# Nanobody substitutions at the surface of a DUF4258 protein

Our target is a DUF4258 domain-containing protein from Pseudonocardiaceae.

Target sequence: MQVIYSGHAKRRMRQRGITDSDVRACLGNPQLRIVSGESTVYQGGVGSRTLKVMVASDRDTDAMKFVITTVWRGDDDDD

Starting nanobody, numbered sequentially along the chain: QVQLVETGGGLVQAGGSLRLSCAASGNTFGISLIGWFRQAPGKQRELVAAITEDGSTSYADSVKGRFTISRDNTKGSVYLQMNSLKPEDTAVYYCAAFRLLPGGRLDYYWGRGTQVTVSS

Computed backbone of the complex, before any changes:
Amino acid sequence: MQVIYSGHAKRRMRQRGITDSDVRACLGNPQLRIVSGESTVYQGGVGSRTLKVMVASDRDTDAMKFVITTVWRGDDDDD
Amino acid sequence: QVQLVETGGGLVQAGGSLRLSCAASGNTFGISLIGWFRQAPGKQRELVAAITEDGSTSYADSVKGRFTISRDNTKGSVYLQMNSLKPEDTAVYYCAAFRLLPGGRLDYYWGRGTQVTVSS
């Protein structure tokens, strides 16, 4: 699974202490997948927390994931 | 609003090359990601190549080594150089741009597409 991060996503990951490994764990074994327009929000367990990952133009069969932003569930997600 | 116009499609022999252009106009500030997508008859639309705001690129496995995405930051144009074309590359190719707006809203902009036909 190939993952690409927007510059915005990279900045938010630094600010929020989210790693590439955290995002890949969420995307590889999601608890929820919610389609909203041209984006999809994945929610998945990472350790004792839940991560939300927003992916642009997601098709379930796509080989490539374009991460627009990511946030821990329960944290402020004002992007 | 962002408007995207694809050009450069056409008919080409297998093994040939084409260069697609995506001209972006309007308010292009803050575009997070621009990608090329394609849809062949009877198939789902698939991502081909993408370039992020920081210049990182990615490719679908089926085109890796043959296609190159690039961006002219001064013009806001994005290009797809397609080499060693195969009949299975035949599709309508779309340019798409994505912007994250304040308040968390995600805006999407799609071009009308350009036909690429690769004959054997």

Every structure here is generated by a model, and every binding effect is predicted from those structures rather than measured.

## CDR3 and its neighbors

We begin with two CDR3 substitutions, L to K at position 101 and G to F at position 104, which are likely to be highly beneficial for binding. Both old residues only graze the target's D79. The pose now shifts, and while K101 finds no steady partner, F104 settles against the target's V41, K52, M54, T69, V71 and D77. A ring covering this partly hydrophobic strand surface is a plausible explanation, though the substitutions arrive together. We carry both forward.

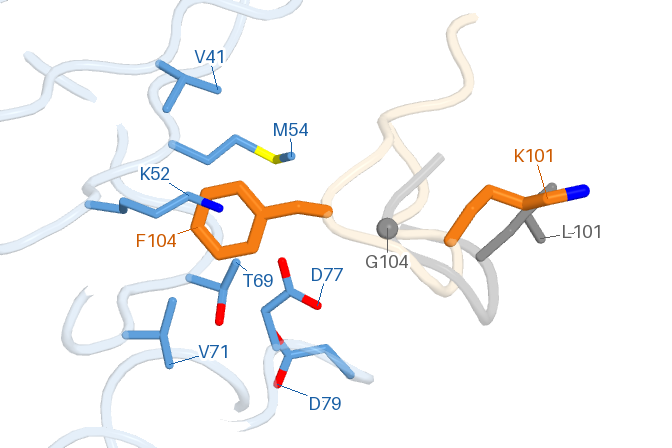
G to F at position 104 and L to K at position 101 near the target's V41, M54, V71 and D79, with old side chains gray, new ones orange and target residues blue. Only one of the repeated predictions is pictured each time, with dashes for its possible hydrogen bonds; the discussion ignores those that don't recur across predictions.

Next come S to G at position 56 and F to S at position 98. Compared with the best design so far, predicted engagement fades sharply. The binder's S56 loses its hydrogen bond to the target's K10, and the small S98 cannot replace the ring's packing against the target's E38, A56 and S57. The pose changes too, and we keep neither substitution.

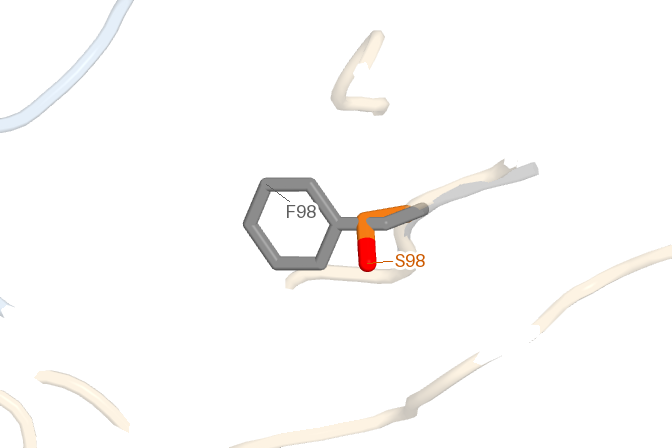
F to S at position 98, with no target residue near enough to be drawn.

If the binder undergoes G to K at position 103 and Y to N at position 108, we expect the complex to form about as readily. Like the glycine, K103 merely brushes the target's D77 and D78, despite the opposite charges. N108 keeps the target's E38 but loses G37, and the binder's W110 lets go of E38. These contacts seem dispensable here, and the best design so far stands.

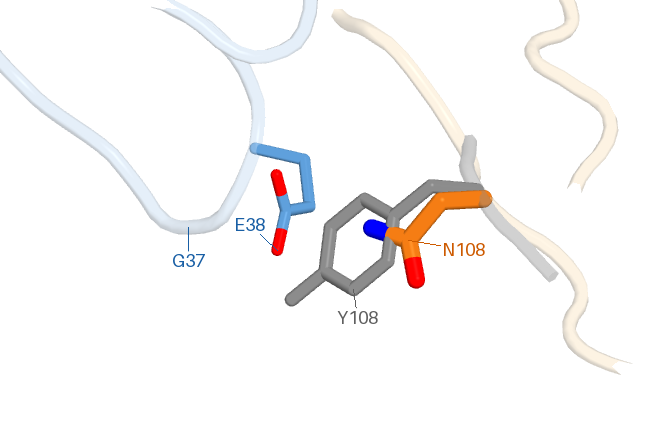
Y to N at position 108, beside the target's G37 and E38.

## CDR2, the helix and the target's F66

With E to Y at position 53 and L to W at position 106, predicted binding suffers badly. In the best design so far, E53 hydrogen-bonds to the backbone of the target's G7 and H8, while L106 rests on its S39, M54, A56 and I68. The candidate yields no trustworthy pose, so we cannot say which bulky ring is responsible.

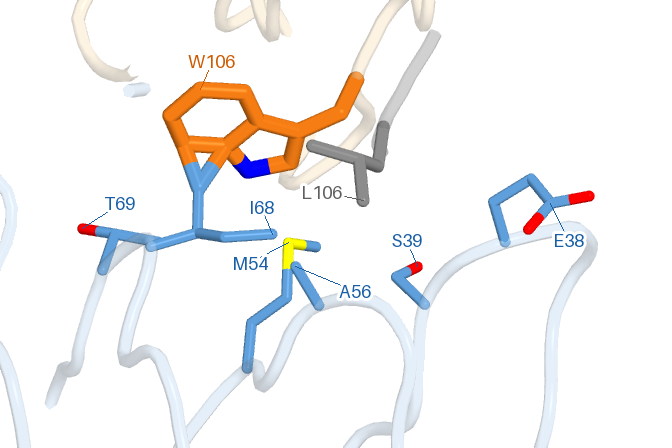
L to W at position 106, among the target's S39, M54, A56 and I68.

Now take E to V at position 53 alone. Set against the best design so far, this is a much weaker binder in the model. Valine makes no lasting contact, and several other contacts disappear. The target's G7 and H8 start a helix, where exposed backbone NH groups welcome a carboxylate, and valine presumably fails because it has no acceptor to offer them.

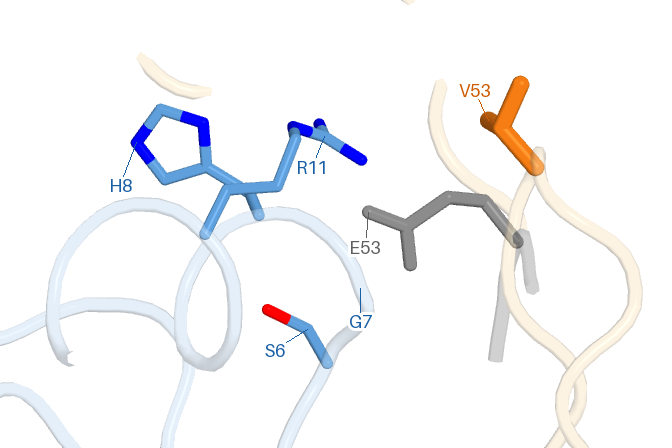
E to V at position 53, near the target's S6, G7, H8 and R11.

For A to I at position 50, the affinity forecast is a decline from the best design so far. Isoleucine touches the target's F66 as alanine does, but the binder's S58 loses that same ring. The extra bulk may hold the surfaces apart.

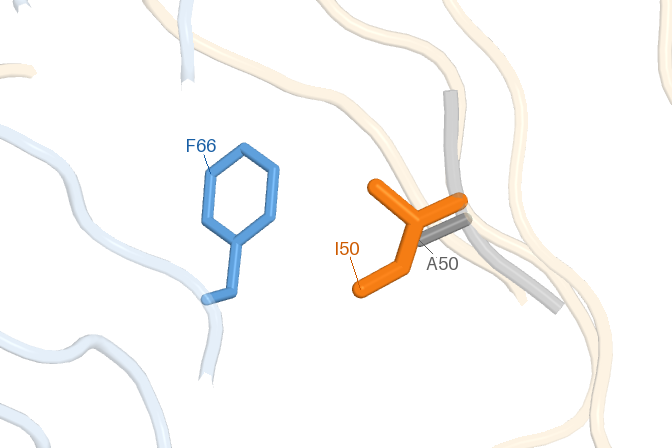
A to I at position 50, next to the target's F66.

A to Q at position 50 is likely to be severely detrimental to binding. Alanine lies against the target's F66, but with glutamine the model cannot place the binder reliably. A long polar side chain probably suits this close, nonpolar contact poorly.

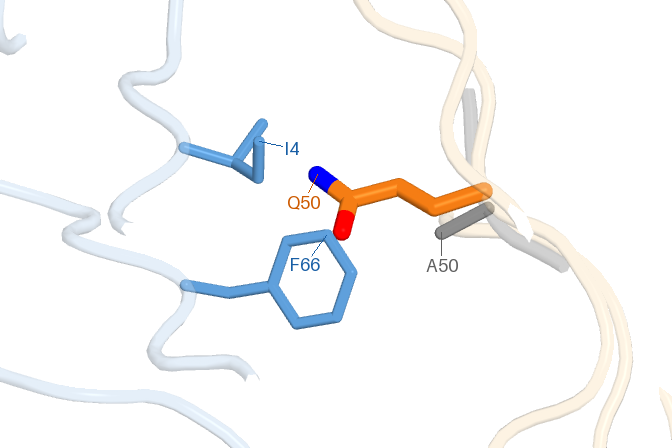
A to Q at position 50, laid onto the earlier pose beside the target's I4 and F66.

With A to V at position 50, engagement likely fades. Valine leaves the target's F66 and just skims I4, while the binder's L33 and S58 lose the target's I68 and F66, respectively. Even a modest enlargement appears to be too much, so alanine stays.

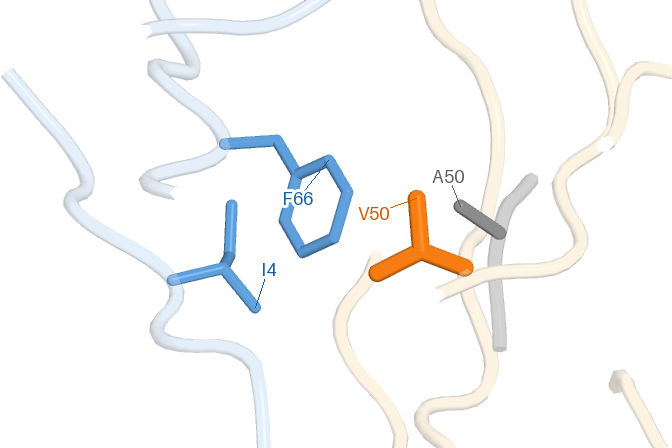
A to V at position 50, near the target's I4 and F66.

If we combine T to G at position 52 with G to L at position 103, the complex is predicted to form far less readily. The binder's T52 packs against the target's S6, whereas neither new residue holds a contact. The neighboring E53 also loses its backbone bond to the target's H8. Threonine may help seat CDR2, but the pair does not isolate that effect.

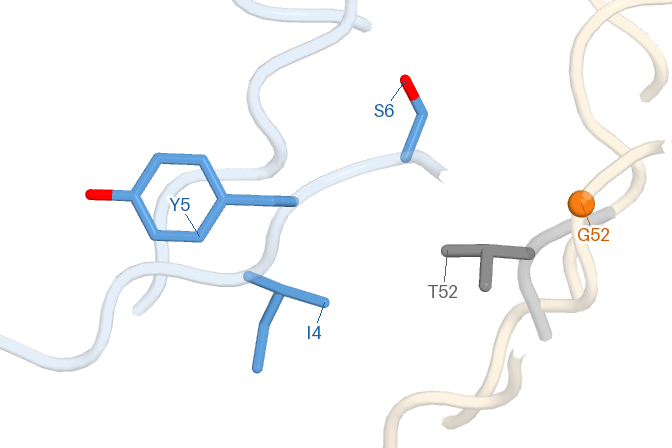
T to G at position 52, alongside the target's I4, Y5 and S6.

As for E to D at position 53, computed binding improves. Aspartate keeps both backbone bonds to the target's G7 and H8, although packing on G7 goes, as do the binder's L33 contact with target I68 and S56 bond to target K10. The contacts alone do not explain the gain; perhaps a shorter side chain holds the carboxylate in place at less cost in flexibility. D53 joins the best design so far.

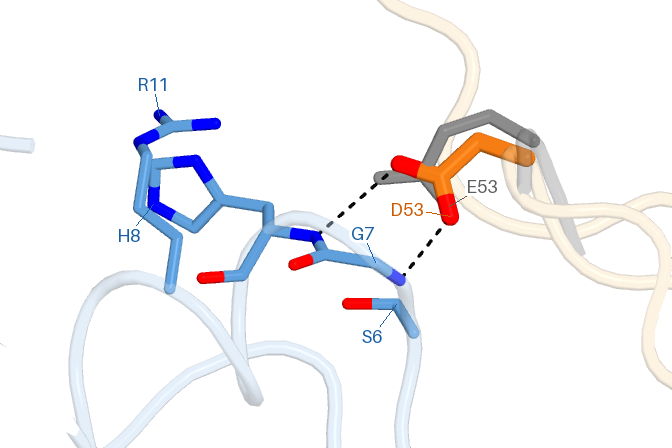
E to D at position 53, near the target's S6, G7, H8 and R11.

## CDR1, CDR3 and the strand surface

The candidate with S to N at position 32 and L to W at position 106 is predicted to be much weaker than the best design so far. Position 32 trades packing on the target's I68 for glancing contact with S6 and H8. Tryptophan, despite its size, loses the target's M54 and A56, suggesting a poor fit. The binder's D53 also loses its bond to target H8.

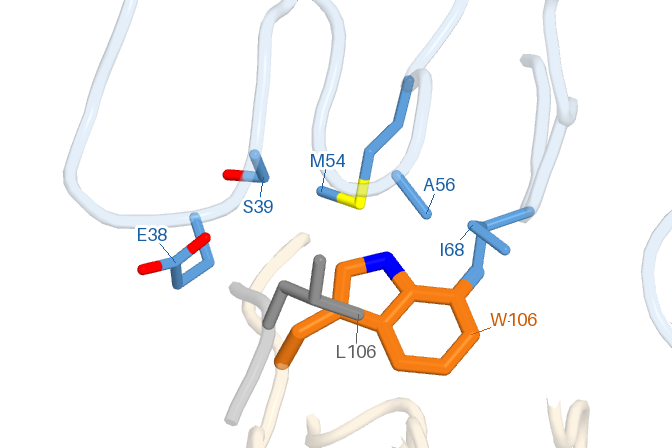
L to W at position 106, by the target's E38, S39, M54, A56 and I68.

For S to Y at position 32 with F to W at position 98, the forecast is improved affinity. Y32 keeps the target's I68 and also reaches H8, with both packing and a hydrogen bond. W98 retains the target's E38, A56 and S57 and adds a bond to the E38 backbone. Both rings carry a polar group, which seems to suit these mixed surfaces. We cannot divide the credit, and both go forward.

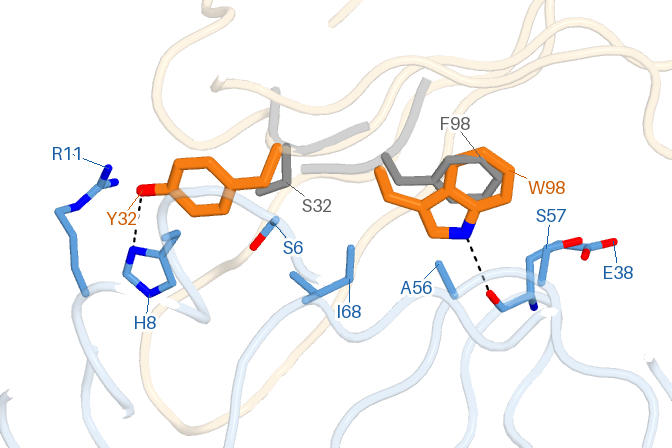
F to W at position 98 and S to Y at position 32, with the target's H8, E38, A56, S57 and I68.

F to V at position 104 is likely to be very damaging, relative to the best design so far. Of the broad patch under the phenylalanine, valine reaches only the target's M54. This substitution comes alone, so we can infer that the site needs size and reach as well as hydrophobicity.

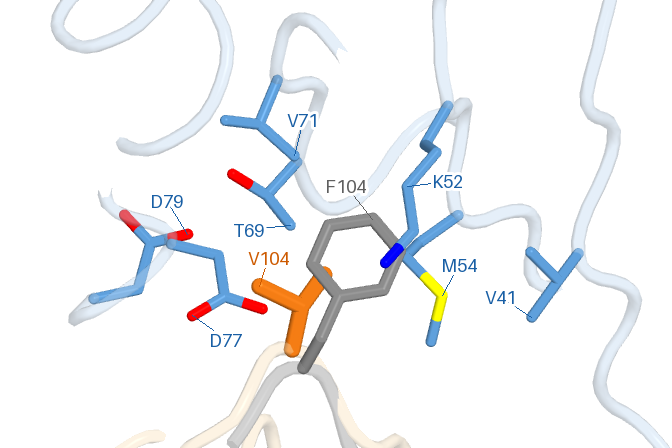
F to V at position 104, by the target's V41, K52, M54, T69, V71 and D77.

With Y to D at position 32 and A to Y at position 50, engagement likely drops steeply. The binder adopts another pose. D32 leaves the target's I68, bonds to its G7 and H8 backbone and pairs with R11, while Y50 moves from the target's F66 to I4, Y5 and K10. These attractive new contacts apparently do not repay the loss of the old arrangement.

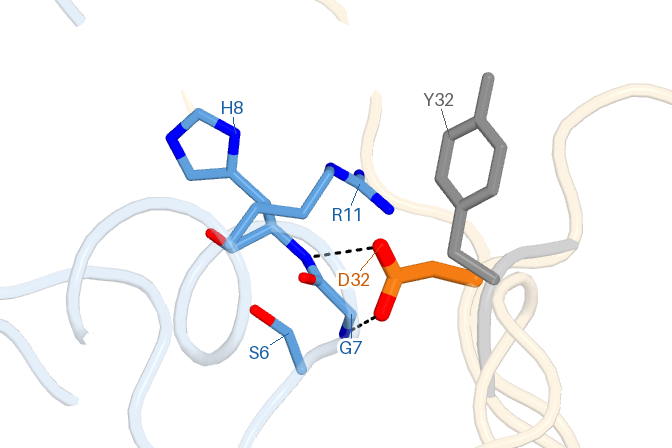
Y to D at position 32, near the target's S6, G7, H8 and R11.

## Charged contacts and hydrophobic packing

If the binder takes D to T at position 54 and G to Y at position 103, we expect the complex to form much less readily. Neutral threonine gives up the salt bridge to the target's K10, and tyrosine loses the glycine's backbone hydrogen bond with target D78. The binder's D53 also slips from target H8. Either substitution could be costly.

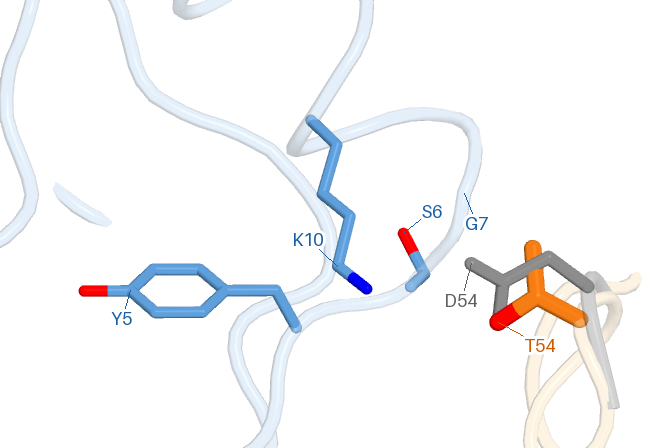
D to T at position 54, near the target's S6, G7 and K10.

Turning to L to N at position 33 with L to F at position 106, modelled binding suffers heavily. Polar N33 keeps the target's F66 but loses I68, and F106 exchanges the target's M54 for E38. The binder's Y32 loses target H8 and I68 as well. The leucines seem to fit this hydrophobic surface better.

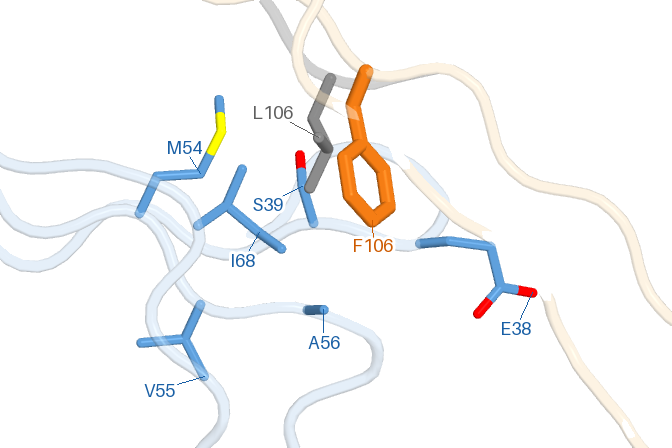
L to F at position 106, among the target's E38, S39, M54, A56 and I68.

The candidate with D to N at position 54 and L to P at position 106 is a far weaker predicted binder than the best design so far. N54 bonds to the target's G7 backbone but lacks the charge to pair with K10. Proline loses the target's A56 and I68 and may constrain the loop. Both losses could contribute.

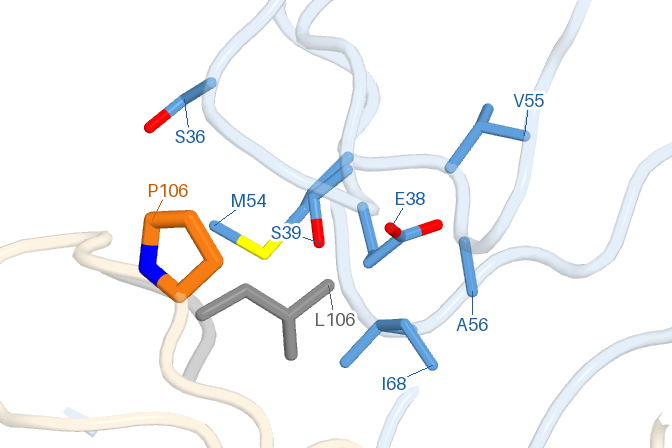
L to P at position 106, near the target's S39, M54, A56 and I68.

For W to K at position 98 with F to Q at position 104, the affinity forecast is a steep decline. Flexible polar chains replace the rings that cover the target's A56 and M54 patches. No reliable pose emerges, consistent with the loss of two anchors.

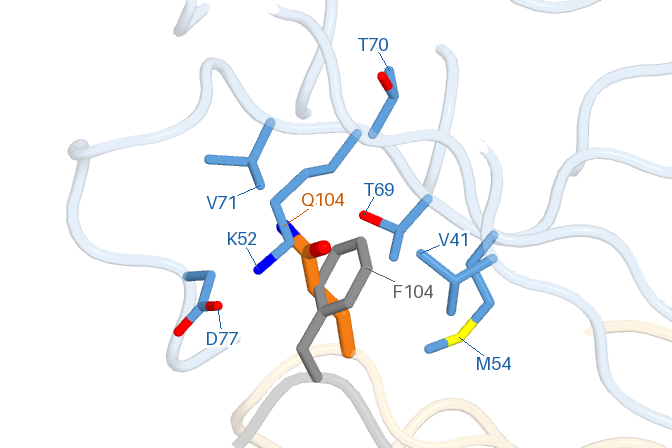
F to Q at position 104, laid onto the earlier pose by the target's V41, M54, T69 and V71.

## What this target wants

The best design overall carries Y32, D53, W98, K101 and F104. It has a confidently modelled interface and is predicted to bind far better than the start.

Its sequence: QVQLVETGGGLVQAGGSLRLSCAASGNTFGIYLIGWFRQAPGKQRELVAAITDDGSTSYADSVKGRFTISRDNTKGSVYLQMNSLKPEDTAVYYCAAWRLKPGFRLDYYWGRGTQVTVSS

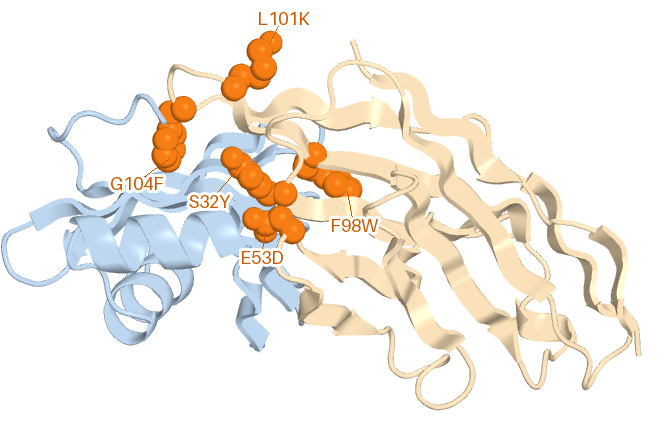
The whole final complex, with the target pale blue, the binder pale orange and side chains that differ from the start as orange spheres.

At the target's helix, the predictions favor acidic side chains. The binder's D53 meets the target's G7 and H8 backbone and pairs with R11, while its D54 pairs with target K10. Across the strands, they favor a large hydrophobic ring at position 104, with leucines at 33 and 106 around the target's I68. They also favor rings that can hydrogen-bond at 32 and 98, facing the target's H8 and E38. Position 50, against the target's F66, does best as a small alanine.

The predictions argue against enlarging position 50, shrinking 104 or putting a nonpolar side chain at 53. Neutralizing 54 and replacing L106 also look unfavorable, although we see those only alongside other substitutions.